Point mutations in a minibinder against BamD

The binder covered a largely helical surface of BamD, a bacterial outer membrane protein assembly factor. Leucine, isoleucine, tyrosine and histidine side chains gave this surface places for packing, while several acidic residues and an arginine offered charged partners. The binder, a 74-residue miniprotein, met it with two helices and the loop between them. All structures and effects on binding were computed, not measured.

Target sequence: MFRNKKIILIALCLPMMFSCGKHAKLLKSTDNELKYQAAMSYYEKKDYNRALELFDMLQSAYRGKPQGEEIAFLTAECYFQLEDYSIASHYYKRYASTYPFGKRTEDALYKSAYCYYLESPNISLDQTDTHNAIREFQQFIDAYPSSDYVDDANARIDTLRLKLEEKDFNKAMLYYKMDEYQAAITTFEAFLADYPATLHREEILVYMVMTYYHYAEKSVADKQRERYELALEKYNTLSYIFPDSEKLKELAPVVEKMRARLARMENNNK

Starting binder sequence: MTPEEKEEEIEKFLVYLRIFFRHGKEKGDTEAELREIGIKTMYSLFDRIGLDDPEERARQEARSLAHLAALLAA

Computed backbone of the complex, before any changes:
Amino acid sequence: MFRNKKIILIALCLPMMFSCGKHAKLLKSTDNELKYQAAMSYYEKKDYNRALELFDMLQSAYRGKPQGEEIAFLTAECYFQLEDYSIASHYYKRYASTYPFGKRTEDALYKSAYCYYLESPNISLDQTDTHNAIREFQQFIDAYPSSDYVDDANARIDTLRLKLEEKDFNKAMLYYKMDEYQAAITTFEAFLADYPATLHREEILVYMVMTYYHYAEKSVADKQRERYELALEKYNTLSYIFPDSEKLKELAPVVEKMRARLARMENNNK
Amino acid sequence: MTPEEKEEEIEKFLVYLRIFFRHGKEKGDTEAELREIGIKTMYSLFDRIGLDDPEERARQEARSLAHLAALLAA
Repeated sequence: MFRNKKIILIALCLPMMFSCGKHAKLLKSTDNELKYQAAMSYYEKKDYNRALELFDMLQSAYRGKPQGEEIAFLTAECYFQLEDYSIASHYYKRYASTYPFGKRTEDALYKSAYCYYLESPNISLDQTDTHNAIREFQQFIDAYPSSDYVDDANARIDTLRLKLEEKDFNKAMLYYKMDEYQAAITTFEAFLADYPATLHREEILVYMVMTYYHYAEKSVADKQRERYELALEKYNTLSYIFPDSEKLKELAPVVEKMRARLARMENNNK
Repeated sequence: MTPEEKEEEIEKFLVYLRIFFRHGKEKGDTEAELREIGIKTMYSLFDRIGLDDPEERARQEARSLAHLAALLAA
């Protein structure tokens, strides 16, 4: 009665032990076609680790043959399925450079870019992979402008560009909140230059008026006039672009104060 | 994931890193490119397997970086 439970447990372990011995024997085999078929079987069964071991051993044997192209592509696919996207991207690019007119070259270039997209980190971290993904998707679109992937690649580029825009905006706002006037102004100016279509333009112009105002208030006399004039220049730009902004009314007391101070400075020069 | 399963995943990574660097050197990839990819893959793996304990993460980082340096020097 109780021996049936132990027999079932032993039977469940035997297939794993048998499979380990079979794989070790395959690794020692000099029959490349046998190893190739076994590698394809491992890949189909989603045993990517064992497939990769055999693909590595087979690369030289099938160089210049159709199997070599398949091995190169499936190597990248194995790393992709293992979620090693940096390695996968590298192998996809190597496949595309080795086989510029290969069966999977369009897919490989797309998946290389997609690997960088999957590696794009939280907005607070370094965005090198985000920039790499944008570049790789753009290169894909340039190479395959009629591909079914083009709409997806453009949508992913837009998502990544928005992440970069928000990161830069958060950086500028941090300087403003920290009262780092020179850094805030430099960063706001760079932001508006880098993102001409930004939805933050009204908000940034308001912050630039206030930043120049506070900066002038803390400046020595020979710098105050310049910084008040810059604040008023930003107010005029805000007024021109956003004539209905309620922020114009909110800024009016500060603007009148600056105009009065500038008028006094002008009279003193006479 | 158990500590034993995490150790198995790290050992697989070290094996695949050796293969990857060998292929890269054969094809003329730079040491800087191989190092960058290896380091990114290491941290991505640590996050994926939930290697969150600071002391153990530091130990596995030191182990993996030493292995990477040895591969580049070969």

Each round tested one mutation on the incumbent, the best design up to that point.

In round 1, K12T in the binder's first helix was predicted to hinder binding. The lysine only grazed target N49, and the threonine did the same, so the contacts did not explain the loss. Threonine's β-branched side chain may have suited the helix less well. K12 was retained.

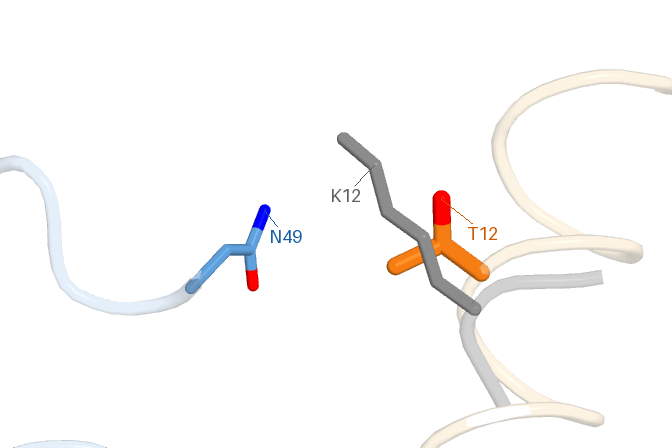
K12T beside target N49, with the old side chain in gray, the new one in orange and the target in blue. These views use one predicted model apiece and draw its polar contacts as dashes; some don't hold up in repeat predictions, and the text doesn't count them.

In round 2, modelling suggested that K27E, toward the end of the first helix, enhanced recognition of the target. Both side chains lay against target R94, and no new salt bridge appeared. Replacing a positive charge with a negative one beside an arginine plausibly made the local electrostatics more favorable. K27E was carried forward.

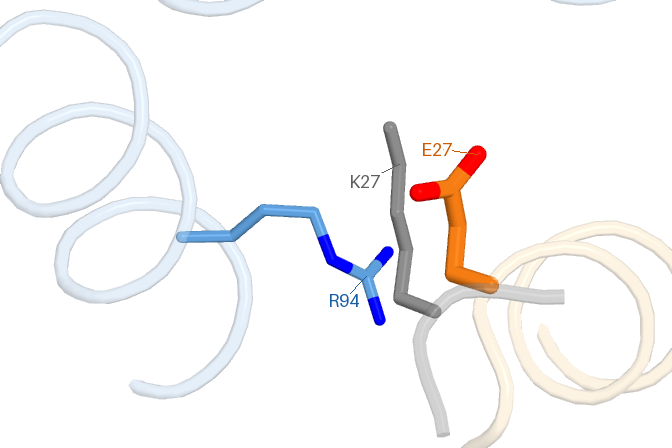
K27E next to target R94.

Round 3 tested F20Y in the first helix, and predicted binding fell sharply. The phenylalanine rested against target I87, H90 and Y91, and the tyrosine kept the same neighbors, leaving no evident cause in the contacts. One possibility was that the added hydroxyl was crowded, or buried without a hydrogen-bond partner. The incumbent kept F20.

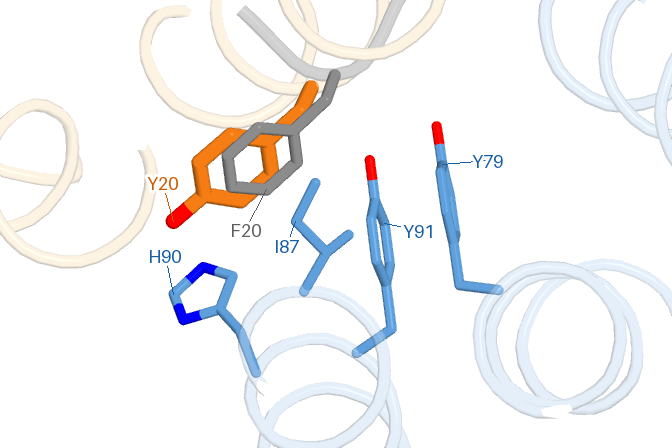
F20Y among target Y79, I87, H90 and Y91.

In round 4, S44E in the second helix was expected to weaken binding greatly. The small serine had scarcely reached target E83 and E119. The glutamate gained a hydrogen bond to target S86 but also pressed against E119, bringing two negative charges together. Their repulsion probably outweighed the new bond, and the mutation was dropped.

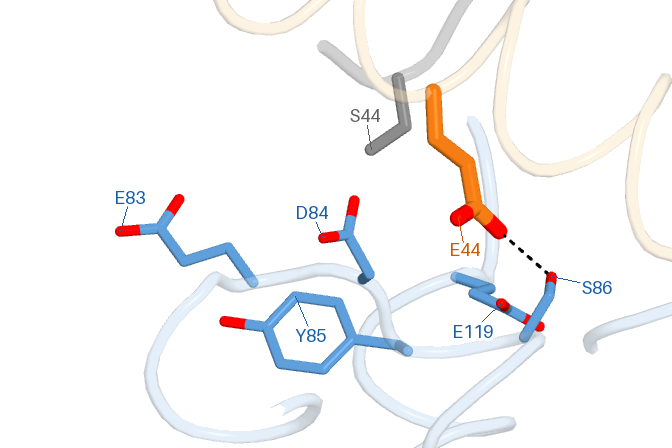
S44E with target E83, D84, Y85, S86 and E119.

With D29S, made in the binder's loop in round 5, predicted binding was far poorer. The aspartate had formed a hydrogen bond to target H90 and a salt bridge with target R94. The variant could not be placed reliably on BamD, so its contacts were unknown, but a short, neutral serine could not have supplied the same charge pairing. D29 stayed.

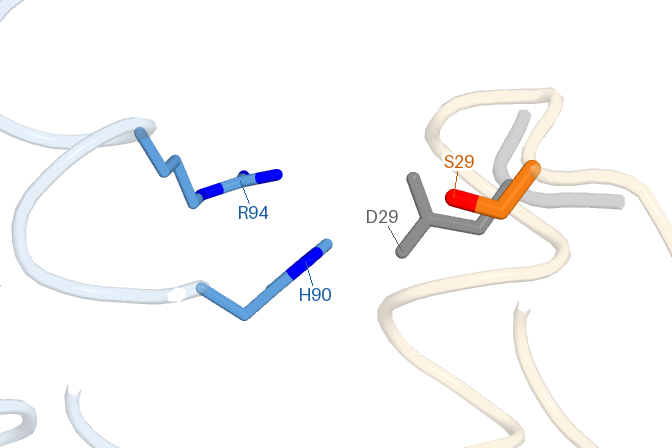
D29S near target H90 and R94.

In round 6, H23V in the first helix was predicted to hinder binding. In the incumbent, the histidine lay against target Q59 and Y91 and was hydrogen-bonded to Y91. Valine still touched both residues but had no polar side-chain atom to make the bond. That loss was the likely cost, and H23 was retained.

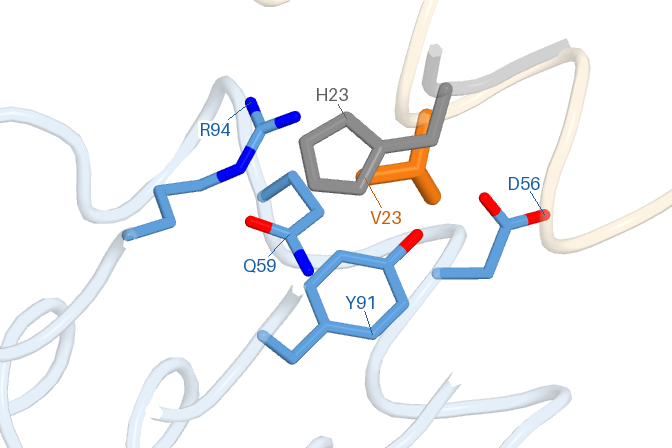
H23V with target D56, Q59, Y91 and R94.

In round 7, modelling suggested that D29Y severely impaired recognition of the target. No dependable bound arrangement emerged for this variant, and it was discarded. A small and a large neutral replacement had now fared alike, which pointed less to size than to the loss of the carboxylate that engaged target H90 and R94.

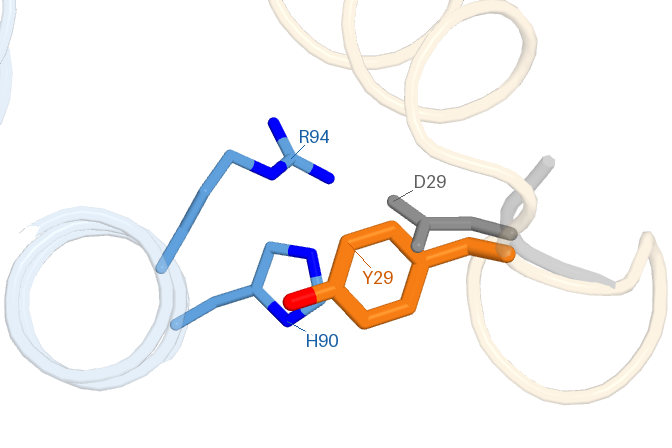
D29Y, laid onto the earlier design's pose, beside target H90 and R94.

After F20K in round 8, computed binding was greatly reduced. The phenylalanine's packing against target I87, H90 and Y91 gave way to a complex with no well-defined geometry. Lysine presumably lacked the broad nonpolar face that this patch favored and brought a charge that was costly to bury. F20 again remained.

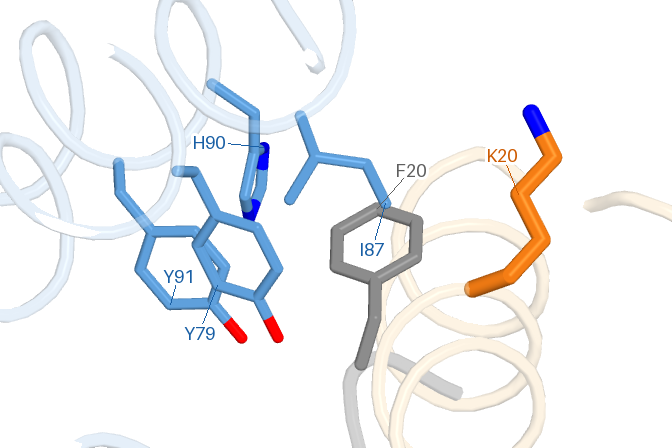
F20K among target Y79, I87, H90 and Y91.

In round 9, T30P in the binder's loop was expected to improve binding. Neither threonine nor proline made a persistent contact with BamD, so direct interactions did not account for the gain. Proline restricts the backbone, and it may have steadied the loop that presented the neighboring D29 to the target. T30P joined K27E in the incumbent.

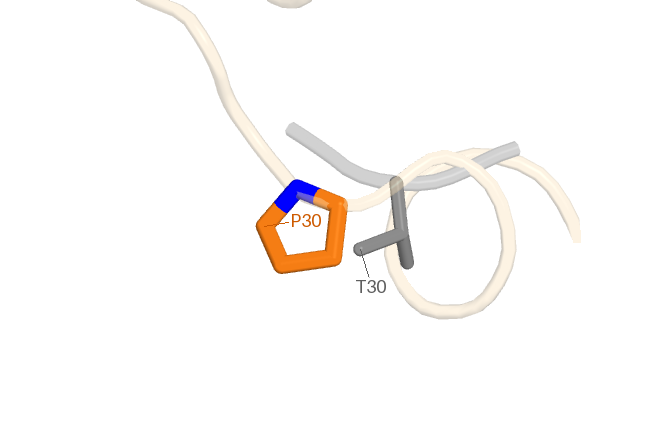
T30P, with no target residue close enough to be drawn.

With R22Y, made in the first helix in round 10, binding was predicted to be poorer. The arginine had formed a salt bridge with target D56, whereas the tyrosine found no lasting partner. The hydrogen bond from binder H23 to target Y91 also disappeared, so the cost may have reflected both the lost charge pair and a disturbance next door. R22 was kept.

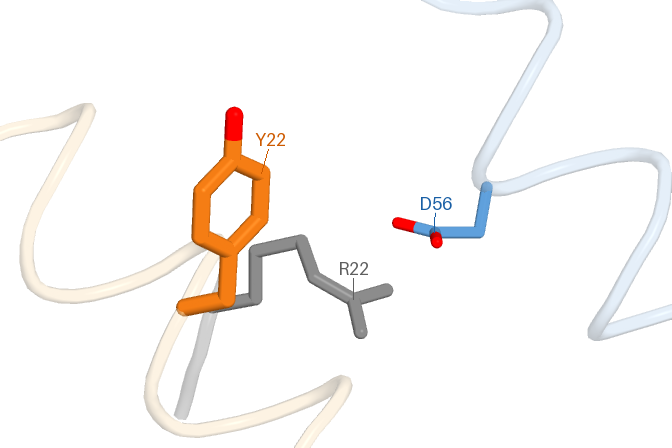
R22Y beside target D56.

In round 11, Y16R in the first helix was predicted to help binding. The tyrosine had hydrogen-bonded to target N49 and lain against N49, L52, Y79 and L82. Arginine preserved that bond and the packing on the latter three, and added a backbone hydrogen bond with target Y79 and a salt bridge with target D84. Elsewhere, binder V15 came to rest on target E53, and binder R48 gained a hydrogen bond to the backbone of target L82. Arginine seemed to suit the site because its aliphatic stem could cover nonpolar surface while its charged tip reached an acid. Y16R was carried forward.

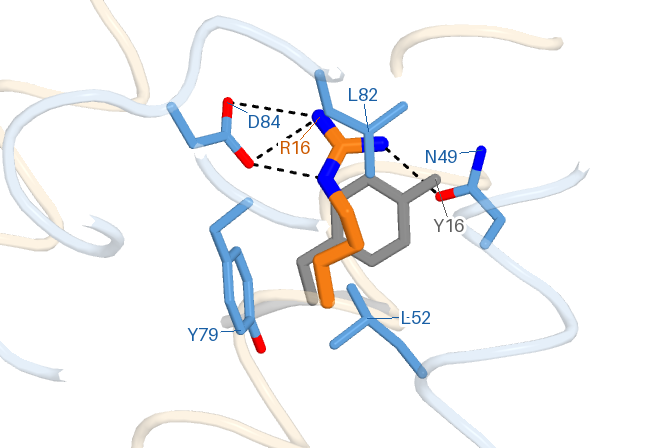
Y16R with target N49, L52, Y79, L82 and D84.

In round 12, modelling suggested that R16W strongly hindered recognition of the target. The variant had no trustworthy placement from which to read contacts. Tryptophan could not reproduce the salt bridge with target D84, but the earlier tyrosine had also lacked it and still been accommodated, so the bulk of the rigid indole may have contributed as well. R16 stayed.

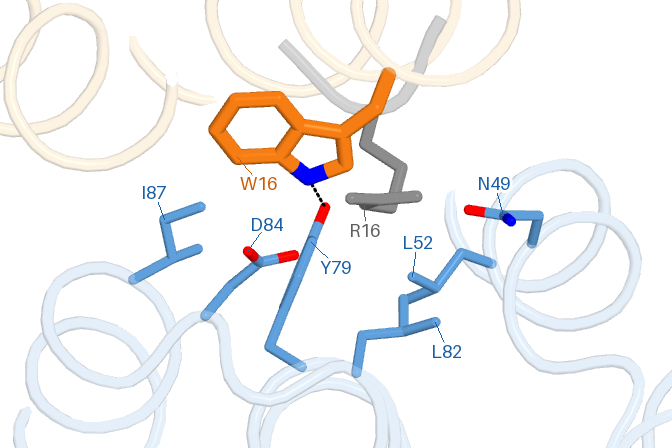
R16W with target N49, L52, Y79, L82, D84 and I87.

After I19L in round 13, predicted binding was essentially unchanged. At this first-helix position, both isomers nestled against target L52, E53 and D56. The site appeared to accept a medium-sized aliphatic side chain with either branching pattern, and the incumbent kept I19.

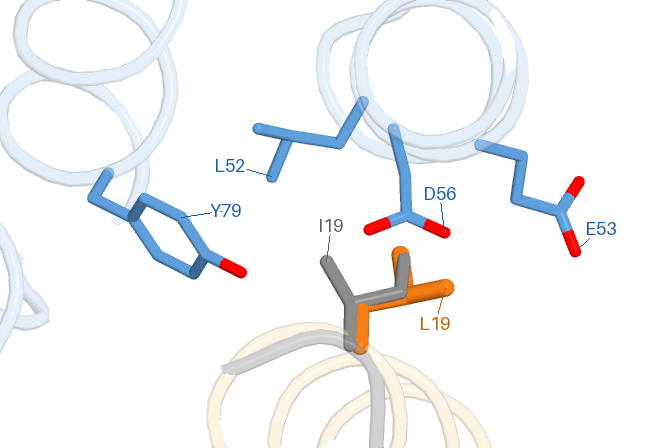
I19L near target L52, E53, D56 and Y79.

In round 14, S44R was expected to leave binding about as it was. Where serine had made only glancing contact, arginine reached target Y85 and E119 and formed a salt bridge with the latter. The contrast with glutamate supported charge repulsion as the problem in round 4. The new bridge brought no net gain, perhaps because desolvating and ordering a long side chain offset it. S44 was retained.

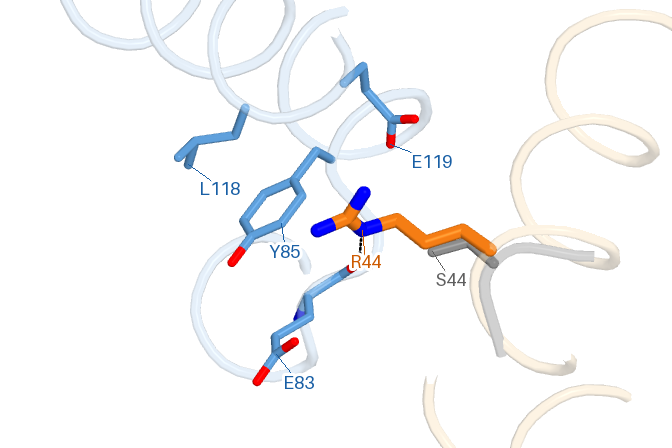
S44R with target E83, Y85, L118 and E119.

With T41V, made in the second helix in round 15, modelled binding was comparable to the incumbent's. Threonine sat against target D84 and I87, and the similarly shaped valine touched these and S86 too. Shape therefore seemed to matter more here than the hydroxyl. The mutation was not adopted.

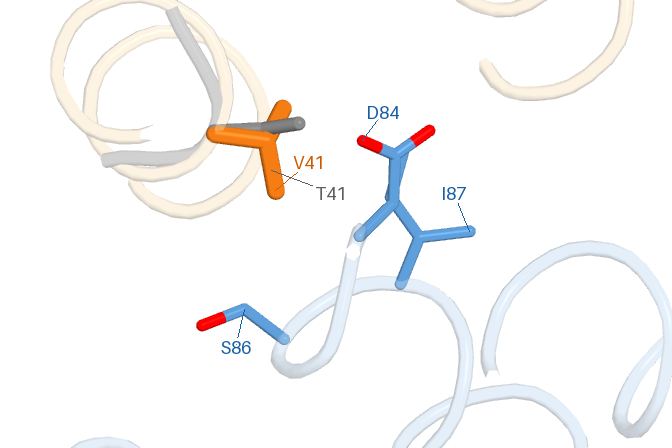
T41V beside target D84, S86 and I87.

In round 16, E9Q in the first helix was predicted to be binding-neutral. Neither side chain engaged BamD consistently, which fitted the lack of an effect when the charge was removed. E9 remained.

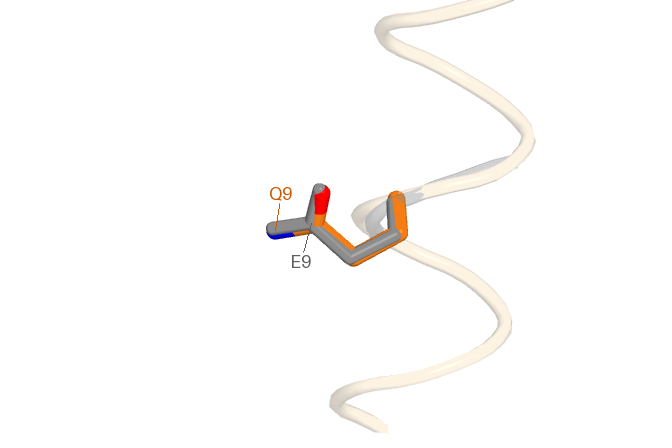
E9Q, with no target residue near enough to be shown.

The best design overall was the incumbent from round 11, carrying Y16R, K27E and T30P. Its predicted binding was far better than that of the starting design, and its interface was modelled with confidence.

Final binder sequence: MTPEEKEEEIEKFLVRLRIFFRHGKEEGDPEAELREIGIKTMYSLFDRIGLDDPEERARQEARSLAHLAALLAA

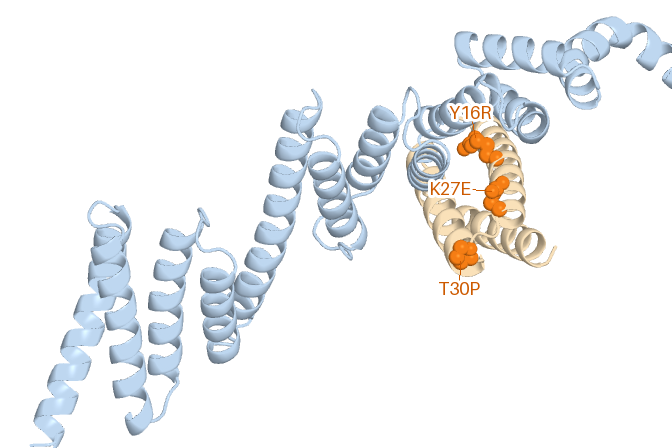
The whole final complex, with the target in pale blue, the binder in pale orange and the side chains that differ from the start as orange spheres.

Taken together, the predictions favored a first helix that combined nonpolar packing with charges matched to the target. Binder position 16 did best with arginine, spanning target L52, Y79 and L82 to reach D84, and position 20 with phenylalanine against target I87, H90 and Y91. Position 19 accepted isoleucine or leucine. Arginine at 22 paired with target D56, and histidine at 23 hydrogen-bonded to target Y91. Near target R94, the preference was for acidic residues, glutamate at 27 and especially aspartate at 29, followed by proline at 30. On the second helix, position 41 took threonine or valine, and position 44 serine or arginine. Binder E33 hydrogen-bonded to target H90, binder I37 covered target S86, I87 and H90, and binder K40 and R48 formed salt bridges with target D129 and D84, respectively, although these four binder positions were not varied.

The predictions weighed most heavily against tyrosine or lysine at binder position 20, serine or tyrosine at 29, tryptophan at 16, and glutamate at 44 beside target E119. Threonine at 12, tyrosine at 22 and valine at 23 carried smaller but clear predicted costs.